Scientist: The target is a helix-turn-helix domain containing protein from Thermoactinomyces.

Target sequence: MSAQTKKRNRRGRPPVDEPNYIACIDWDFGWKHPRDFQELLKAWEDGLAVEDIARALGRPLGEVVVYIMDQWEKGNLPDRPNGLWGRRKRA

Starting minibinder: SMEEEFVRRLEAAHDRLRRLRAEGVSEDSEEFQIADRLYEFAYVALVATNPESPRKYPRLFSQ

Predicted structure:
């Protein structure tokens, strides 16, 4: 019996234990372990728009969006009122 | 490919939002907000992958 079967993602897929695994797809972007997530989480909680998060992390925008989506689906990333746009709305 | 995956996700979210609207589900409901968030993610990911996507898949970009 697996403890992971007790936790449901928003899509219903059980999470995978590996830190660099993208649950929604089998892509590995080479994101470093917890340090990469902590840097993302700080920028997310600071309200940075996703383009600014990508710039701060030095990563392509598409990779950042996929990682955010994956962590949001896993329940590791809190929702925020303006989603990917953060505290600064697009014009 | 990344484009094909994001198109699939965008289409699923797009079609789910249309069904929820047709069923009269409140836009404030958790079910609607989850679908809307999934649409937002796929939208941005697809445009980042291929900027021509709105022209290529116009139905999916017209909510």
């Amino acid at each position: 019996m697996s403890a992971q079967t007790k936790k449901r993602n928003r899509r219903g897929r059980p999470p995978v234990d590996e830190p660099n695994y993208i649950a929604c797809i089998d892509w590995d972007f080479g994101w470093k372990h917890p340090r990469d997530f902590q840097e993302l989480l700080k920028a997310w909680e600071d309200g940075l728009a996703v383009e600014d998060i990508a710039r701060a992390l030095g990563r392509p925008l598409g990779e950042v969006v996929v990682y955010i989506m994956d962590q949001w689906e896993k329940g590791n990333l809190p929702d925020r009122p303006n989603g990917l746009w953060g505290r600064r709305k697009r014009a | 490919s990344m484009e094909e995956e994001f198109v699939r996700r965008l289409e699923a979210a797009h079609d789910r939002l249309r069904r929820l609207r047709a069923e009269g589900v409140s836009e404030d409901s958790e079910e609607f907000q989850i679908a809307d968030r999934l649409y937002e993610f796929a939208y941005v990911a697809l445009v980042a992958t291929n900027p021509e996507s709105p022209r290529k898949y116009p139905r999916l970009f017209s909510q």

All structures and binding outcomes here are computed predictions, not measurements.

What does E40A do in the binder's second helix?

Colleague: It is predicted to weaken binding. E40 rests against target L84 and hydrogen bonds to its backbone, whereas the alanine variant cannot be placed on the target with confidence. Alanine's side chain cannot make that bond, which may explain the loss. The starting design remains the current lead.

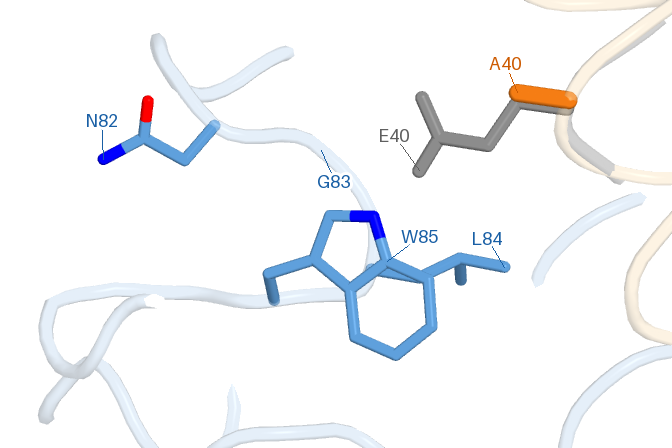
E40A overlaid on the earlier pose near target G83, L84 and W85, with the old side chain gray, the new one orange and target residues blue. Only one of the repeated predictions is pictured each time, with dashes for its possible hydrogen bonds; only those that persist from model to model count as bonds in the text.

Scientist: How does R16K+L38R+T49F compare?

Colleague: It outperforms the start by a wide margin in silico and becomes the current lead. On helix 2, R38 keeps leucine's contact with target W72 and forms a salt bridge with target E73, which binder R9 gives up. T49 has no stable partner, but the larger F49 reaches target G62 and V66; glycine plausibly leaves room for a ring. Position 16, on helix 1, makes no lasting contact either way. The new contacts probably help, though no substitution is isolated.

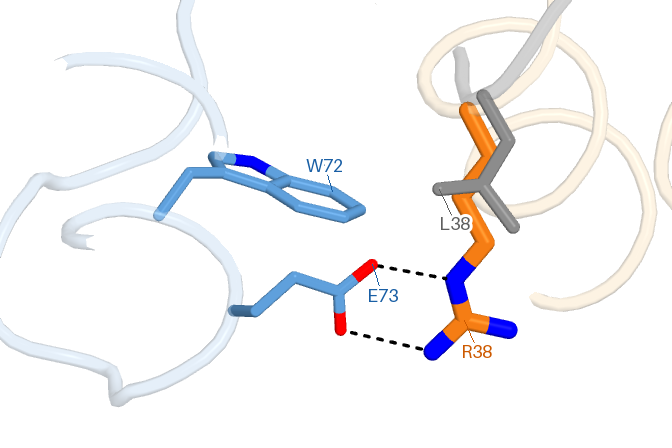
L38R beside target W72 and E73.

Scientist: From there, what about R9W+R37H+F49H?

Colleague: The predicted effect is strongly negative. On helix 1, W9 meets target I22 and M69, where R9 only grazes M69. But H37, on helix 2, retains only target W72, losing arginine's salt bridge to D79, its hydrogen bond to the R80 backbone and its contact with G83. H49 lets go of target G62 and V66, the binder shifts, and its E40 leaves target G83. These losses seem to outweigh the tryptophan's added packing.

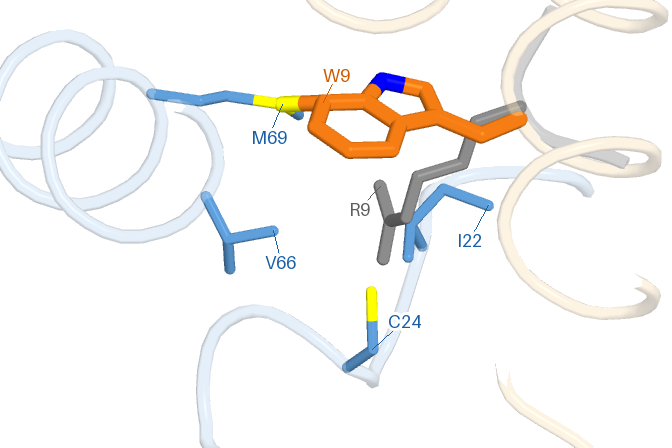
R9W near target I22, C24, V66 and M69, with the old binder overlaid on the new pose.

Scientist: What happens with E30R+F41Y+A42P?

Colleague: This step is computed to be favorable, and all three helix 2 substitutions enter the current lead. Y41 sits against the same target residues as F41: I68, M69, W72 and L84. P42 skims target M69 just as alanine does, and position 30 has no regular partner before or after. Elsewhere, binder R37 adds packing against target D79 and a hydrogen bond to the P81 backbone, while binder E40 loses target G83. Proline can bend a helix and might adjust the fit, but the credit cannot be assigned.

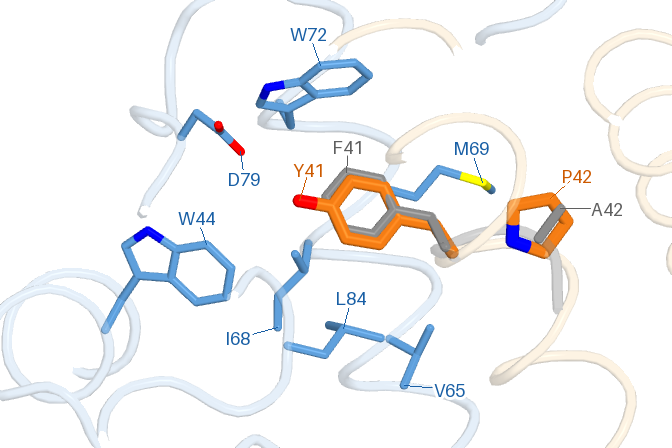
F41Y and A42P near target I68, M69, W72 and L84, with the old binder overlaid on the new pose.

Scientist: And E5M, in the first helix?

Colleague: It is far inferior by the score. E5 only brushes target P19 and W27, and methionine finds no consistent contact. Binder F49 also comes away from target G62 and V66. The cost may therefore be indirect, since the faint contacts at position 5 hardly explain it.

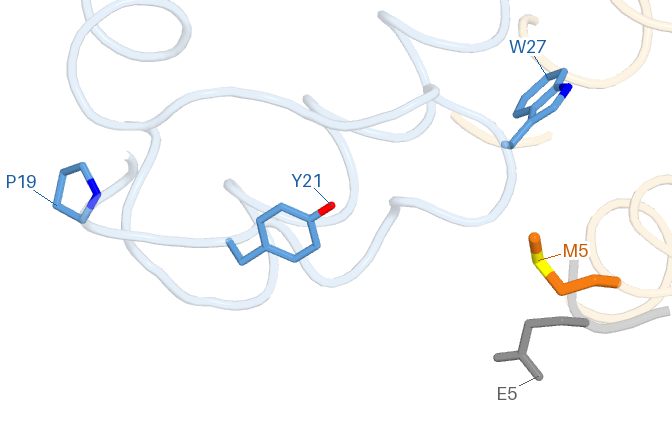
E5M with target P19, Y21 and W27.

Scientist: How does I34Y fare?

Colleague: It is predicted to weaken binding greatly. I34, on helix 2, lies just within reach of target W72, and tyrosine engages that ring more fully. Aromatic rings often pair well, so the contacts don't explain this result.

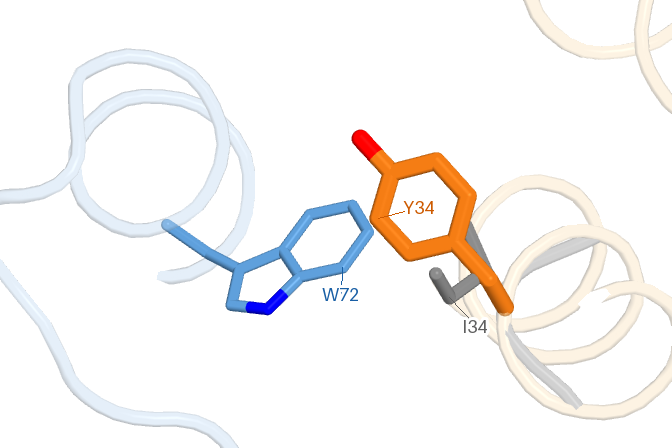
I34Y beside target W72, with the old binder overlaid on the new pose.

Scientist: What comes of F6Y+R37I+A48I?

Colleague: It underperforms badly in silico, and no reliable arrangement of the complex emerges. In the current lead, F6 on helix 1 lies against target W27, V66 and M69, and A48 on helix 2 meets target L61. R37 pairs with target D79 and bonds to the backbone of R80 and P81. Isoleucine cannot supply those polar links, a likely cost, although added bulk at 6 or 48 could also contribute.

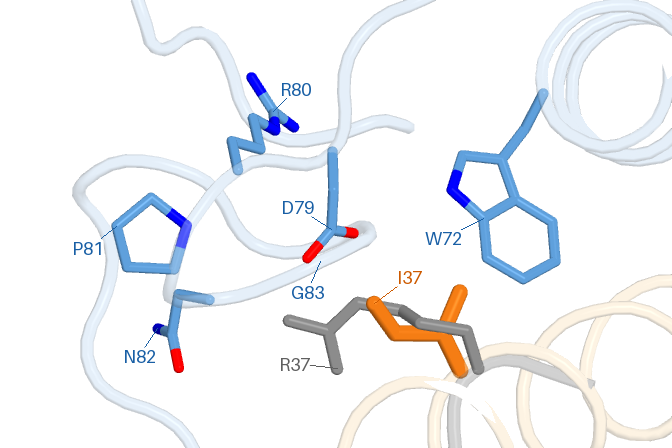
R37I overlaid on the earlier pose near target W72, D79, R80 and P81.

Scientist: What about F6L alone?

Colleague: The predicted effect is positive, and L6 joins the current lead. Leucine keeps the contacts with target V66 and M69 while dropping the one with W27. A smaller hydrophobic side chain may fit this patch more comfortably, and reaching W27 from here appears dispensable.

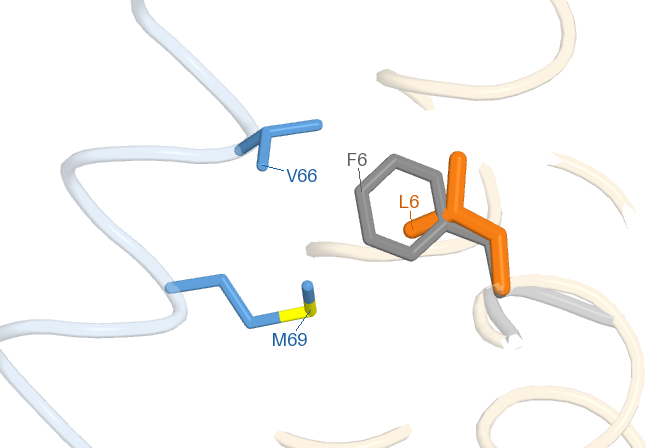
F6L near target V66 and M69, with the old binder overlaid on the new pose.

Scientist: Where does R9E+I34R+F49I land?

Colleague: Far below the current lead by the score. Position 9 reverses charge and trades target M69 for I22. R34 presses more fully against target W72 than isoleucine does, and I49 meets target W27 instead of G62 and V66. Binder R37 also loses its packing against target D79. Removing the ring at 49 may matter, as may enlarging 34, but this step cannot separate the effects.

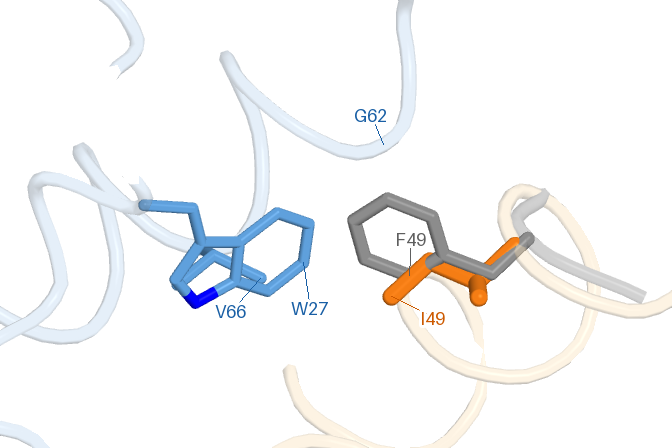
F49I near target W27, G62 and V66, with the old binder overlaid on the new pose.

Scientist: And R9I+A48Y+F49T?

Colleague: That combination is computed to be unfavorable. I9 contacts target I22 and A23 in place of M69, and Y48 reaches target V65 as well as L61. T49, however, keeps only a glancing contact with target G62 and none with V66. The binder repositions, with L6 losing target M69 and R37 losing its packing against target D79 and G83. The new contacts seem to come at the expense of established ones.

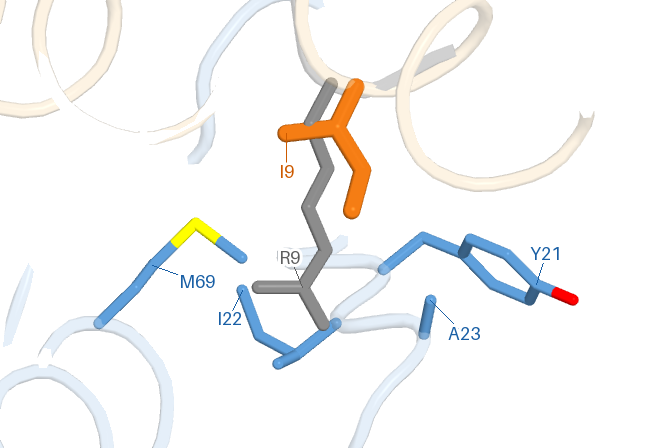
R9I near target Y21, I22, A23 and M69, with the old binder overlaid on the new pose.

Scientist: What is the prediction for R38I+P42R+V44F?

Colleague: Binding is predicted to weaken sharply, and the binder's placement becomes uncertain. Isoleucine cannot reproduce the salt bridge from R38 to target E73. Arginine puts a long, charged side chain where P42 skims the nonpolar target M69. Phenylalanine might crowd the spot where V44, also on helix 2, nestles against target V65 and L84. Any of these could contribute.

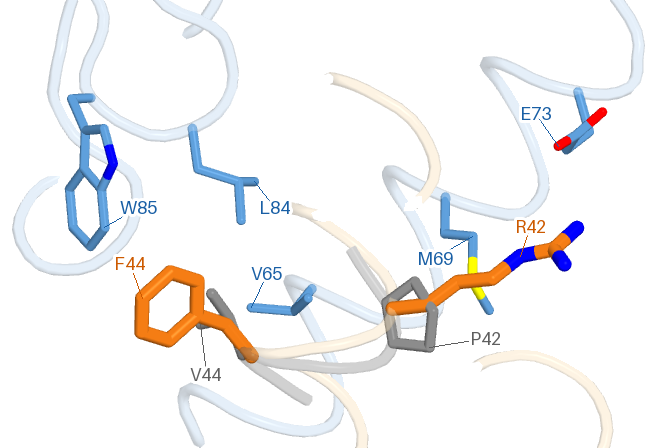
V44F and P42R overlaid on the earlier pose near target V65, M69, E73 and L84.

Scientist: How about I34G+A45G+A48T?

Colleague: It is computed to be highly unfavorable, with no dependable structure for the complex. In the current lead, I34 grazes target W72, while A45 and A48 present methyl groups to target V65 and L61. Two glycines remove side chains and may loosen helix 2, and branched, polar threonine may suit L61 less well than alanine does.

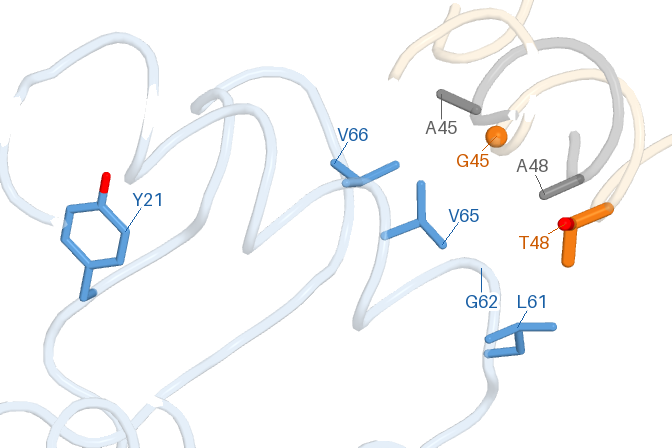
A48T and A45G near target L61, G62, V65 and V66.

Scientist: What does E40G+F49I+N50Y do?

Colleague: It underperforms the current lead in silico. G40 loses both the packing and the backbone hydrogen bond with target L84. I49 holds target G62 but not V66, which binder L6 also loses. Position 50, in a loop, has no lasting contact as either residue. Thinner coverage of L84 and V66 is a plausible cause.

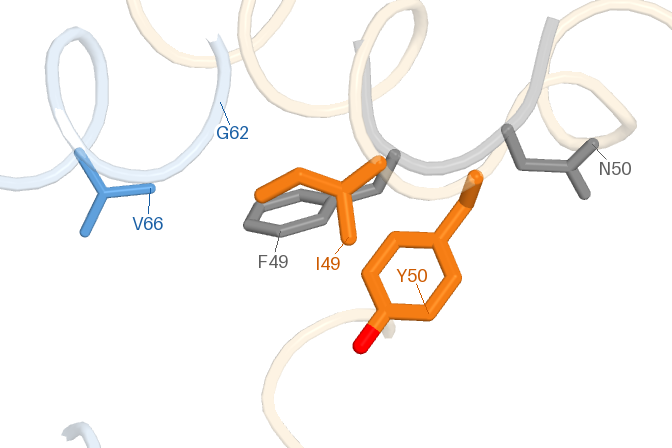
F49I and N50Y with target G62 and V66, the old binder overlaid on the new pose.

Scientist: And E40L by itself?

Colleague: The predicted effect is large and negative, and the variant has no trustworthy position on the target. Leucine could in principle pack against target L84, but its side chain cannot hydrogen bond to the backbone there. Alanine and glycine share that limitation, which suggests that glutamate's polar end is what matters.

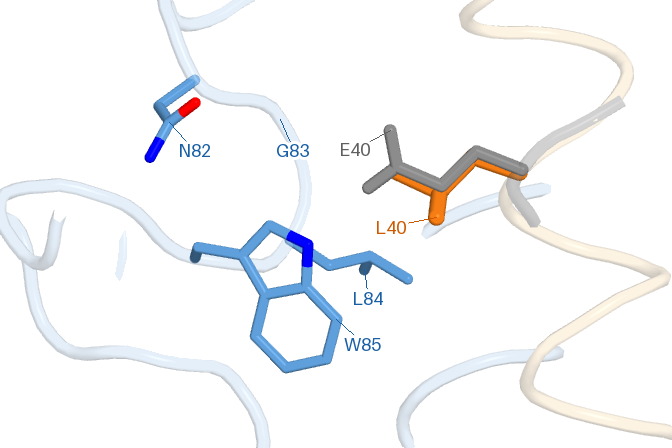
E40L overlaid on the earlier pose near target N82, G83, L84 and W85.

Scientist: How does E3Q+E5W+F49D turn out?

Colleague: It is inferior by the score. Position 3, on helix 1, stays unengaged. E5 has no stable contact in the current lead, whereas W5 reaches target I22 and M69. D49 abandons target G62 and V66, a nonpolar patch that probably suits a charge poorly. As the binder shifts, its R9 regains the salt bridge to target E73 and its L6 loses target M69. The gains apparently fail to cover the losses.

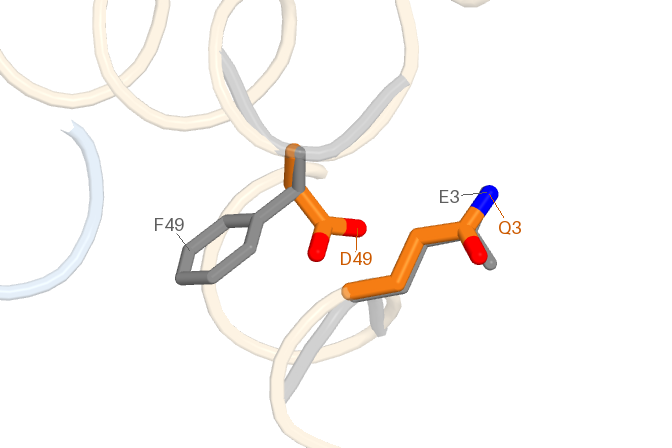
F49D and E3Q, with the old binder overlaid on the new pose and no target residue near enough to draw.

Scientist: What happens with A45W?

Colleague: It is predicted to weaken binding severely. A45 sits against target V65, and with tryptophan there the complex cannot be modelled confidently. The likely reason is that the two helices approach too closely to admit so large a side chain.

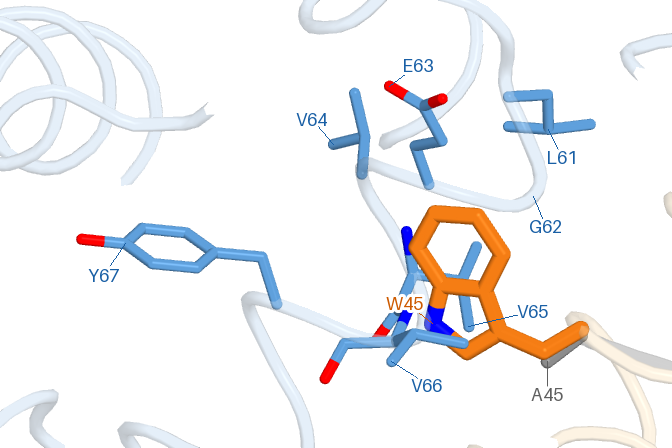
A45W overlaid on the earlier pose beside target L61 through Y67.

Scientist: And E3Y?

Colleague: The predicted effect is essentially neutral, so the current lead stays. Neither glutamate nor tyrosine makes a persistent contact with the target, which fits the lack of response to such different chemistry.

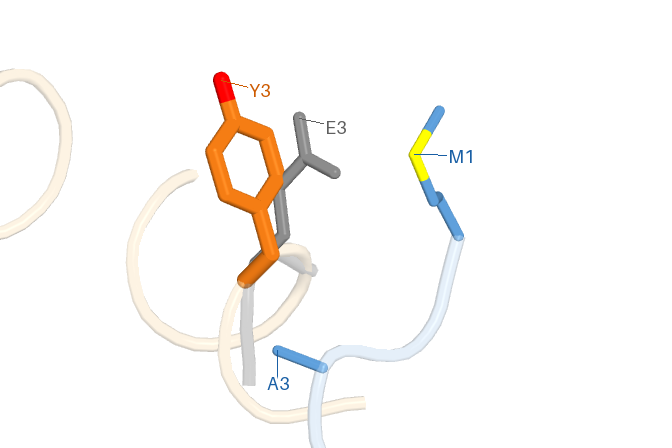
E3Y with target M1 and A3, the old binder overlaid on the new pose.

Scientist: Which design comes out best overall?

Colleague: The one carrying F6L+R16K+E30R+L38R+F41Y+A42P+T49F. It far outperforms the start in silico, and its interface is predicted with confidence.

Final sequence: SMEEELVRRLEAAHDKLRRLRAEGVSEDSREFQIADRRYEYPYVALVAFNPESPRKYPRLFSQ

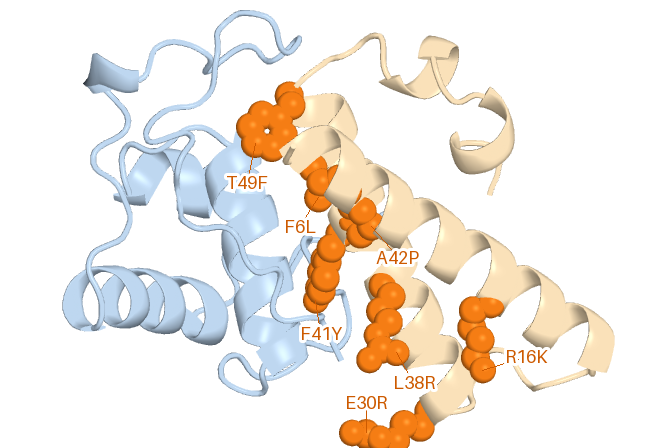
The whole final complex, with the target pale blue, the binder pale orange and side chains that differ from the start as orange spheres.

Scientist: What does this target want from a binder?

Colleague: The predictions favor an interface carried mainly by helix 2, with polar anchors beside a hydrophobic face. The anchors are R37 for target D79 and the neighboring loop backbone, R38 for target E73, and E40 for the backbone of target L84. Both arginines also lie against target W72.

On the hydrophobic face, they favor an aromatic ring at 41 against target I68, M69, W72 and L84, and phenylalanine at 49 over target G62 and V66. Between them, the compact V44, A45 and A48 fit against target L84, V65 and L61. Helix 1 contributes leucine at 6 for target V66 and M69, with R9 also meeting M69. Several of these preferences rest on combined substitutions and are less certain individually.

Single substitutions argue against removing the carboxylate at 40, or placing tryptophan at 45, tyrosine at 34 or methionine at 5. Combined steps also disfavor replacing R37, R38 or F49, putting glycines into helix 2, and adding contacts near target I22 at the expense of the existing interface.